Researcher: The target is FliW, a flagellar assembly factor from Clostridium, possibly just one domain of it. The binder is a nanobody, and both chains are numbered sequentially.

Target: MMTAEEKDKNVITFNNGLPGFESLKTFVLEDIEGSEPFKNLKSTEDENIGFVTIVPFDFKVDYEVKLTEAVINSLKIEAPEDVLILNTVTLNSDAKKITTNLKAPIIINSKNNLGYQMILDRENYSIKHPLIKE

Starting nanobody: QVQLVESGGGLVRPGGSLRLSCAASGSDIIFLIMGWYRQAPGKQRELVARITVIGTTYYADSVKGRFTISRDNAKNAVYLQMNSLKPEDTAVYYCNAIKMGPGITEYWGQGTQVTVSS

Predicted starting complex, target first:
């Protein structure tokens, strides 16, 4: 059972929502022991909206996200260790076709639970990047 | 509606082996994070092993090197190979499935008894 303090630490605020879901401002990160690297980002405002996510560095160690000064200021990021990066996952009946969106990482300041979804301007980052190499 | 049915439990001497099976229906396990829990009398249920949709695995410290979880997507089944069994492994073993997004949903099997006794 989570305390009220622990619940508050798990709620992420997206002041401008997520692209495509701009009216939904608050989400909860959920995970289950032993399910790394997967996390679920669930809306607190619409029970039908949630996203399967992955911590990208657990499967792609060379993934680079360069935060703009605007993002750093709006999320009040003070140190690199405060940054959590998540990428959405699209499941598929063929495990080799499970993909993640490398182009649109979700950036979370773990100290204050503010979040923002960036769109990267990298030609080689795909919105449908396979998680499993052939 | 996901349904899970365990089999393969039984009585075994210390040092022996058993292979538990979990047959799933109602969904392809390729969409599910699958796992095994166990509960000994008077104890809380504890996670033993888990395998994700991409094949990454987790094992409790107490079973590492002795137990192996695997999945057979074609048979829609998950297995727990238990080697070098000890009396402290005696428990009811439960298959567990996690369906992610929009929220997390868990499904449980009915359990199968494993008894390790001389």
């Amino acid at each position: 059972m989570m305390t009220a303090e622990e619940k508050d630490k798990n709620v992420i605020t997206f002041n401008n929502g997520l692209p495509g879901f701009e009216s939904l401002k608050t989400f909860v990160l959920e995970d289950i022991e032993g399910s790394e690297p997967f996390k679920n980002l669930k809306s607190t405002e619409d029970e039908n909206i949630g996203f399967v996510t992955i911590v990208p560095f657990d499967f792609k160690v060379d993934y680079e996200v360069k935060l703009t000064e605007a993002v750093i200021n709006s999320l009040k990021i003070e140190a690199p260790e405060d940054v959590l990066i998540l990428n959405t996952v699209t499941l598929n009946s063929d495990a080799k076709k499970i993909t993640t969106n490398l182009k649109a990482p979700i950036i979370i300041n773990s100290k204050n639970n503010l979040g923002y979804q960036m769109i990267l301007d990298r030609e080689n980052y795909s919105i449908k990047h396979p998680l499993i190499k052939e | 509606q996901v349904q899970l049915v365990e089999s393969g439990g039984g009585l075994v001497r210390p040092g022996g082996s058993l292979r538990l099976s979990c047959a799933a229906s109602g969904s392809d396990i390729i969409f599910l994070i699958m796992g095994w829990y166990r509960q000994a009398p008077g104890k809380q249920r504890e996670l033993v092993a888990r395998i994700t949709v991409i094949g990454t695995t987790y094992y409790a410290d107490s079973v590492k090197g002795r137990f192996t979880i695997s999945r057979d997507n074609a048979k829609n089944a998950v297995y727990l190979q238990m080697n070098s069994l000890k009396p402290e492994d005696t428990a009811v073993y439960y298959c567990n499935a996690i369906k992610m997004g929009p929220g997390i949903t868990e499904y449980w099997g009915q359990g199968t008894q494993v008894t390790v006794s001389s």

Where does it sit?

Modeller: On a patch of strands and loops. CDR2 meets the target's acidic loop at E33 to E36 and its hydrophobic F38, I98, L131 and I132. CDR3 lies over the strands around target N40, and CDR1 touches target N92 and S93. Every structure and change in binding here is computed, not measured.

Researcher: What consequence does I98L+E106P have for binding?

Modeller: Predicted binding becomes far weaker. In the binder's CDR3, I98 rests against target I32 and E106 only grazes it, while the mutant has no reliable placement. Leucine moves a branch point and proline restricts the backbone, so either might distort the loop. The starting design remains the running best.

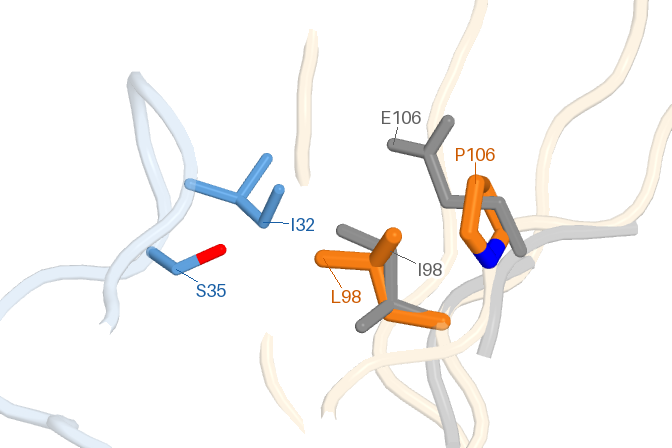
I98L+E106P overlaid on the earlier pose near target I32 and S35, with old side chains gray, new ones orange and target residues blue. Dashes in these pictures mark polar contacts in a single prediction; some don't hold up in repeat predictions, and the text doesn't count them.

Researcher: Verdict on Y58L+E106M?

Modeller: Strongly detrimental in the prediction, with no dependable pose. Binder Y58 in CDR2 hydrogen-bonds to target E33 and lies against G34. Leucine cannot make that bond, but binder E106, beside target I32, changes too, so the blame cannot be assigned.

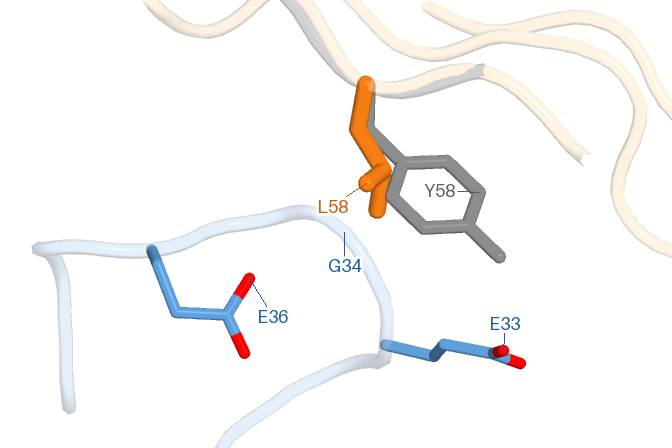
Y58L overlaid on the earlier pose near target E33, G34 and E36.

Researcher: Does F31N+P102N cost us anything?

Modeller: No, it gains predicted binding and becomes the running best. In CDR1, F31 lay against target N92 and S93, whereas N31 touches L91 and hydrogen-bonds to the N92 backbone. Binder I30 also picks up target D94 and A95. In CDR3, N102 keeps proline's contacts with target N48 and I49 but loses its backbone bond to N40. A small amide may suit the target loop's exposed backbone, though neither mutation is tested alone.

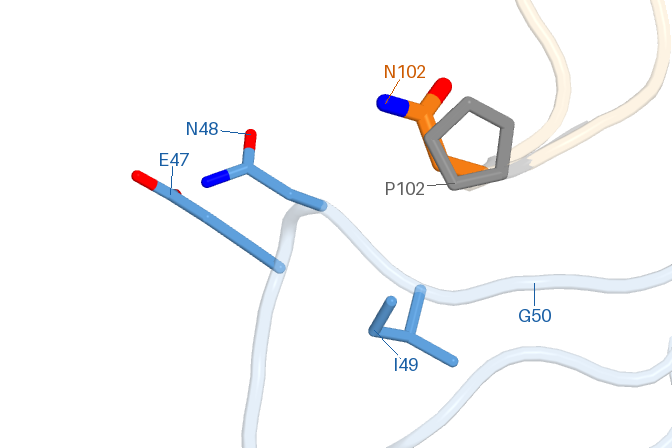
P102N beside target E47, N48, I49 and G50.

Researcher: Does I30V render the binder less effective?

Modeller: No, it is predicted to be more effective, and V30 is carried forward. This CDR1 residue gives up target D94 while keeping S93 and A95. The contacts alone do not explain the gain, but valine, one carbon smaller, may fit the loop more comfortably.

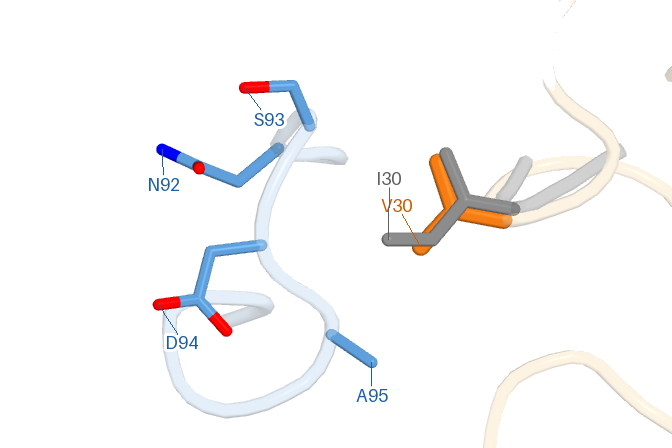
I30V beside target N92, S93, D94 and A95.

Researcher: Does G103S+I104E make this a weaker binder?

Modeller: Yes, far weaker by prediction. In CDR3, I104 covered target E30, D31, I32 and N40, and glutamate instead puts a negative charge near E30. G103 brushed target E30, N40 and K42, while serine holds no lasting contact. Some contacts appear elsewhere, but binder Y58 loses its bond to target E33. Repulsion is a plausible cause, although the serine may contribute.

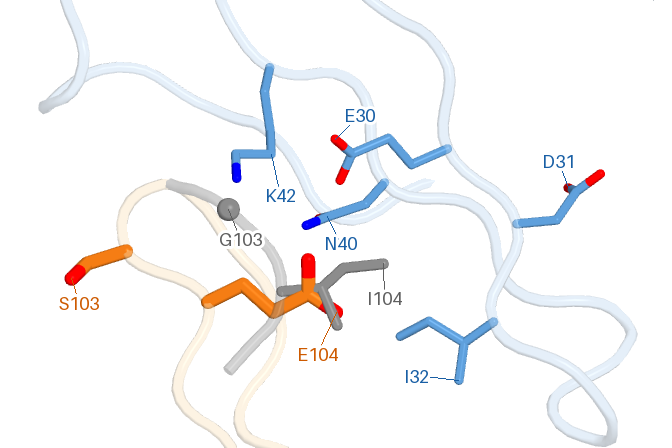
G103S+I104E among target E30, D31, I32, N40 and K42.

Researcher: How does G101L compare with the running best in affinity?

Modeller: Its predicted affinity falls far short, and no convincing complex forms. Binder G101 in CDR3 uses its backbone to hydrogen-bond with target N40 and the backbone of F51. So close an approach probably leaves no room for leucine.

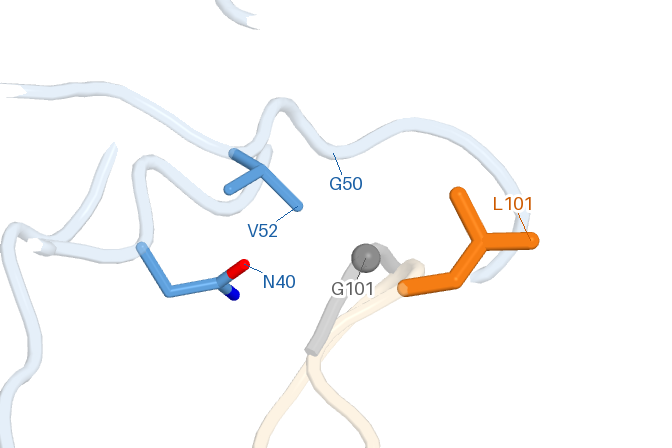
G101L overlaid on the earlier pose near target N40, G50 and V52.

Researcher: What does I33R+G103R do to binding?

Modeller: Binding is expected to become much weaker, and the pose is uncertain. Binder I33 in CDR1 touched target S35, and G103 sat at the edge of E30, N40 and K42. Arginine might seem suited to the acidic residues nearby, but either bulky replacement could crowd the interface.

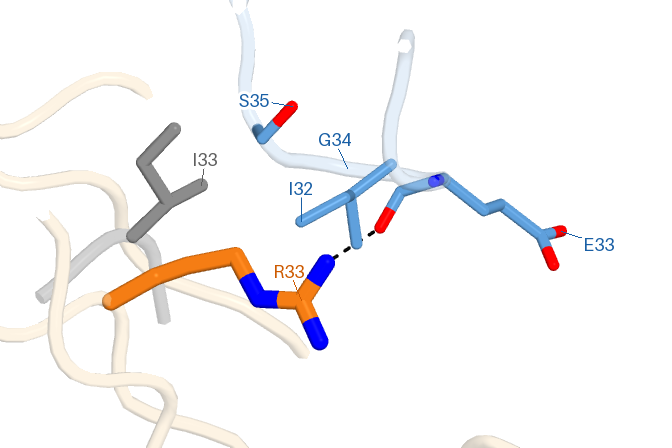
I33R beside target I32, E33, G34 and S35.

Researcher: Verdict on I33S?

Modeller: Highly detrimental, as modelled, with no trustworthy placement. Changing binder I33 alone is therefore enough to do harm. Its one contact, with target S35, hardly explains that. The hydrophobic side chain may support the nanobody's own loops in a way serine cannot.

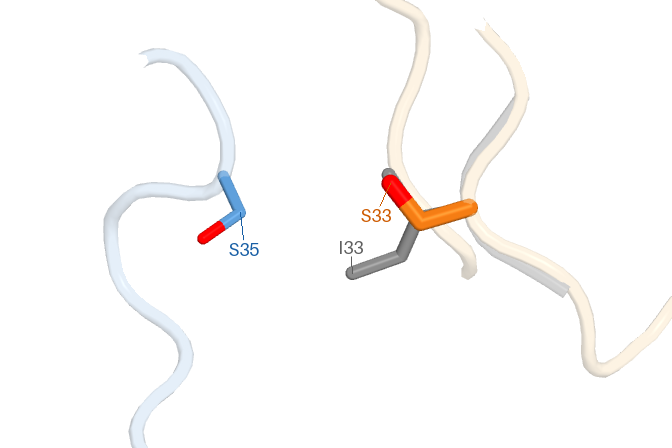
I33S overlaid on the earlier pose near target S35.

Researcher: Does V53F cost us any binding?

Modeller: No, predicted binding improves, and this is the new running best. Binder V53 in CDR2 touched target F38 and I98. Phenylalanine keeps both and reaches L91, probably filling this hydrophobic patch more completely. The gain comes even though binder I33 slips away from target S35.

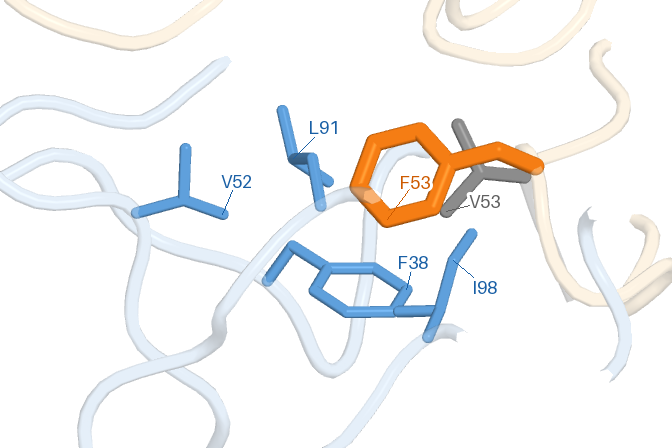
V53F among target F38, V52, L91 and I98.

Researcher: Does R50P render the binder less effective?

Modeller: Yes, the prediction is far less effective binding, without a settled pose. Binder R50 in CDR2 hydrogen-bonds to the backbone of target E33 and lies against G34. Proline cannot donate that bond and may also disrupt the binder's strand.

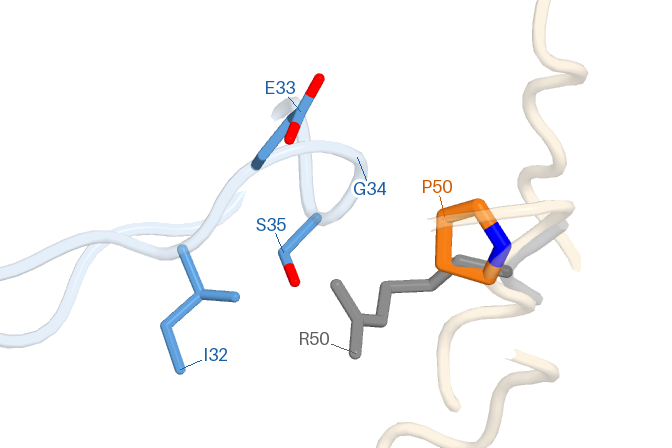
R50P overlaid on the earlier pose near target I32, E33, G34 and S35.

Researcher: Does R50N make it a weaker binder?

Modeller: Yes, weaker in the prediction, though less severely than proline. Asparagine still touches target G34 and bonds to its backbone instead of E33's. Binder I33 regains target S35, but T52 loses it, and Y58 loses both E33 and G34. Arginine's reach and charge seem to hold this acidic loop better, so R50 stays.

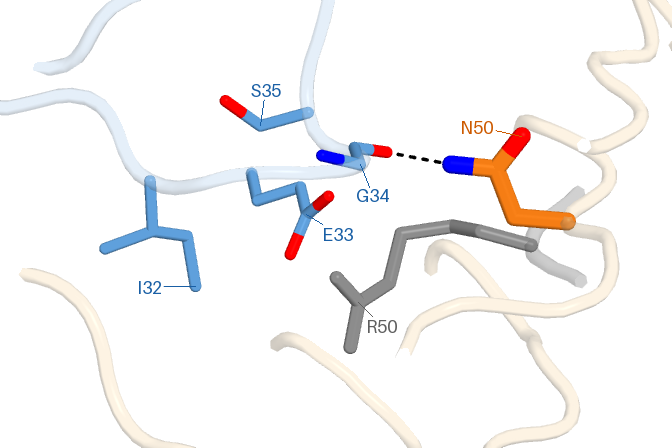
R50N beside target I32, E33, G34 and S35.

Researcher: How does N31H+T52H compare with the running best?

Modeller: It falls short in predicted affinity. In CDR1, H31 keeps asparagine's contact with target L91 and its bond to the N92 backbone, and adds packing on N92. In CDR2, H52 keeps threonine's contacts with target S35 and F38 and adds a bond to the G34 backbone. However, binder Y58 loses its bond to target E33. Either ring might shift the fit, and the added contacts do not appear to compensate.

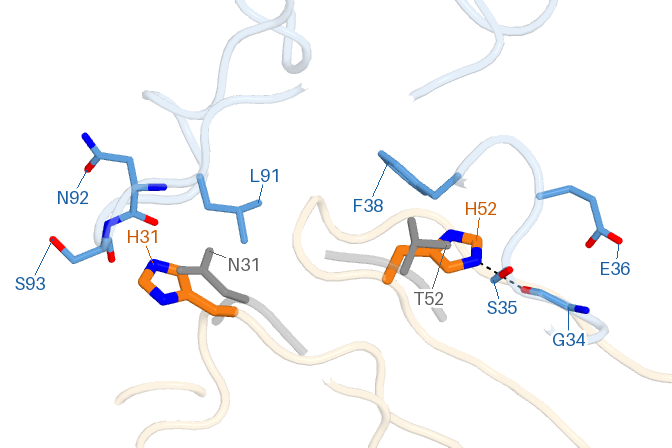
N31H+T52H near target G34, S35, E36, F38, L91, N92 and S93.

Researcher: What consequence does I104P have?

Modeller: Computed binding becomes weaker. Of the target residues under binder I104, proline keeps only I32, giving up E30, D31 and N40. Together with the glutamate mutant, this suggests the position needs an uncharged side chain long enough to span that surface.

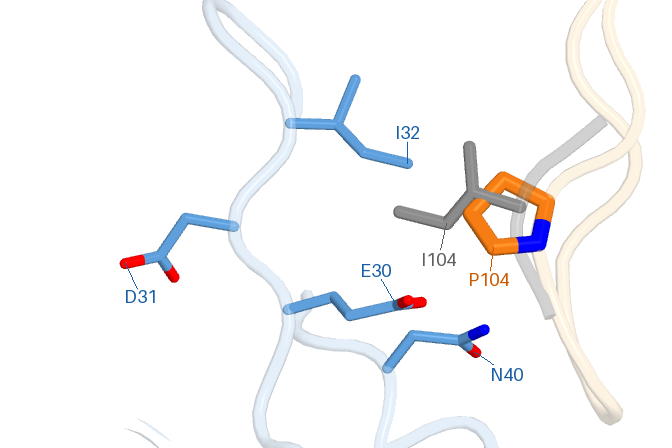
I104P beside target E30, D31, I32 and N40.

Researcher: Verdict on V30L?

Modeller: Predicted to be detrimental. Leucine in CDR1 keeps target S93 but loses A95, and binder F53 loses target I98. Valine and isoleucine both branch next to the backbone and could both touch A95, so a compact shape with that branching may matter here.

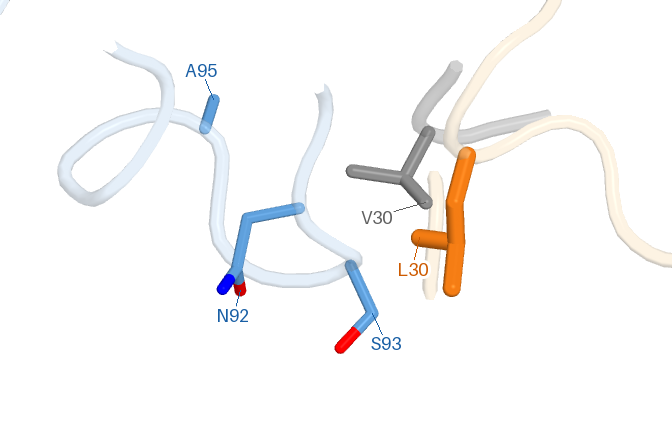
V30L beside target N92, S93 and A95.

Researcher: Does I33Q cost us anything?

Modeller: Yes, much of the predicted binding is lost, along with any reliable pose. Binder I33 now only skims target S35, so direct contact explains little. Small and larger polar replacements both fare badly, which fits a structural role for isoleucine.

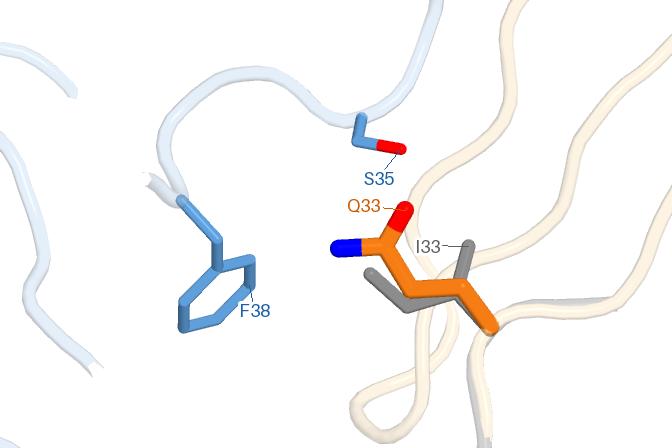
I33Q overlaid on the earlier pose near target S35 and F38.

Researcher: Does I98K render the binder less effective?

Modeller: Yes, it is expected to be far less effective. Lysine in CDR3 still touches target I32, as isoleucine did, but binder Y58 loses its bond to target E33 and G101 its bond to the F51 backbone. A flexible, charged chain on this hydrophobic spot may unsettle both loops.

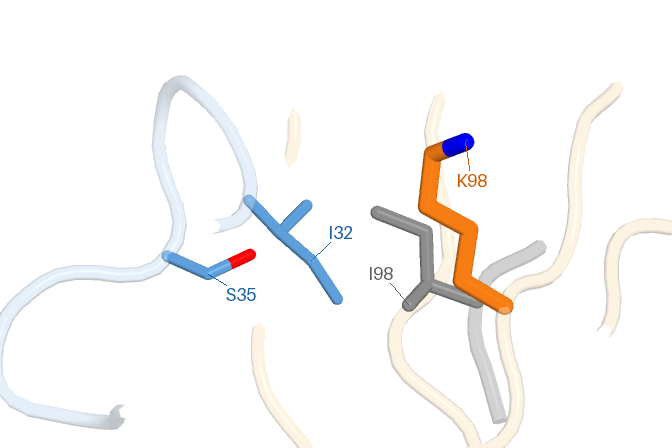
I98K beside target I32 and S35.

Researcher: Does T52M make this a weaker binder?

Modeller: Yes, far weaker as computed, with no credible placement. Binder T52 in CDR2 nestles against target S35 and F38. Methionine is longer and lacks the hydroxyl. Tight space is a possible explanation, and would fit the mutant carrying histidine here too.

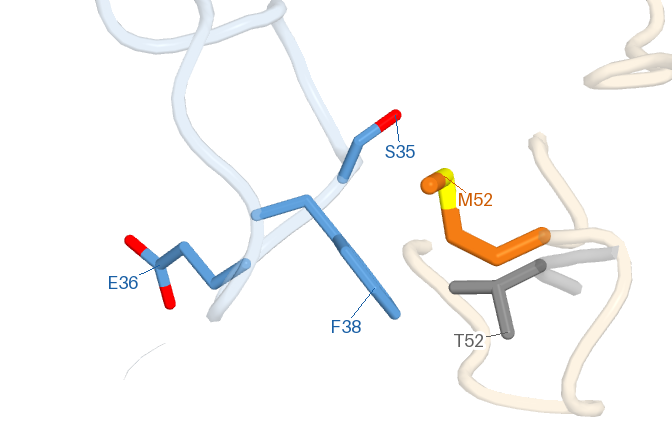
T52M beside target S35, E36 and F38.

Researcher: Which design is best overall?

Modeller: The one carrying I30V+F31N+V53F+P102N. It is predicted to bind far better than the start, and its modelled interface is confident.

Final nanobody: QVQLVESGGGLVRPGGSLRLSCAASGSDIVNLIMGWYRQAPGKQRELVARITFIGTTYYADSVKGRFTISRDNAKNAVYLQMNSLKPEDTAVYYCNAIKMGNGITEYWGQGTQVTVSS

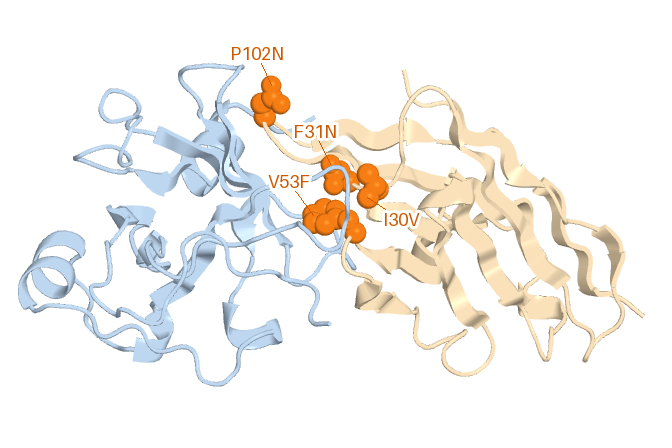
The whole final complex, with the target pale blue, the binder pale orange and the side chains that differ from the start as orange spheres.

Researcher: What does this target want from a binder?

Modeller: The predictions favor hydrophobic cover around target F38, supplied by an aromatic F53 alongside binder I54 and M100, with a small T52 beside them. At the acidic loop they favor the long, positive R50 and the hydroxyl of Y58, both hydrogen-bonding to target E33.

In CDR3, they favor glycine at 101, whose backbone meets target N40 and F51, and isoleucines at 98 and 104 over target I32. In CDR1, they favor a compact V30 against target S93 and A95, and a hydrophobic I33 despite its minimal contact. Binder N31, bonding to the target's N92 backbone, and N102, against target N48, are supported only as a pair.

They disfavor bulk at binder positions 52 and 101, polar residues at 33, lysine at 98, proline at 50 or 104 and, less certainly, a negative charge facing target E30.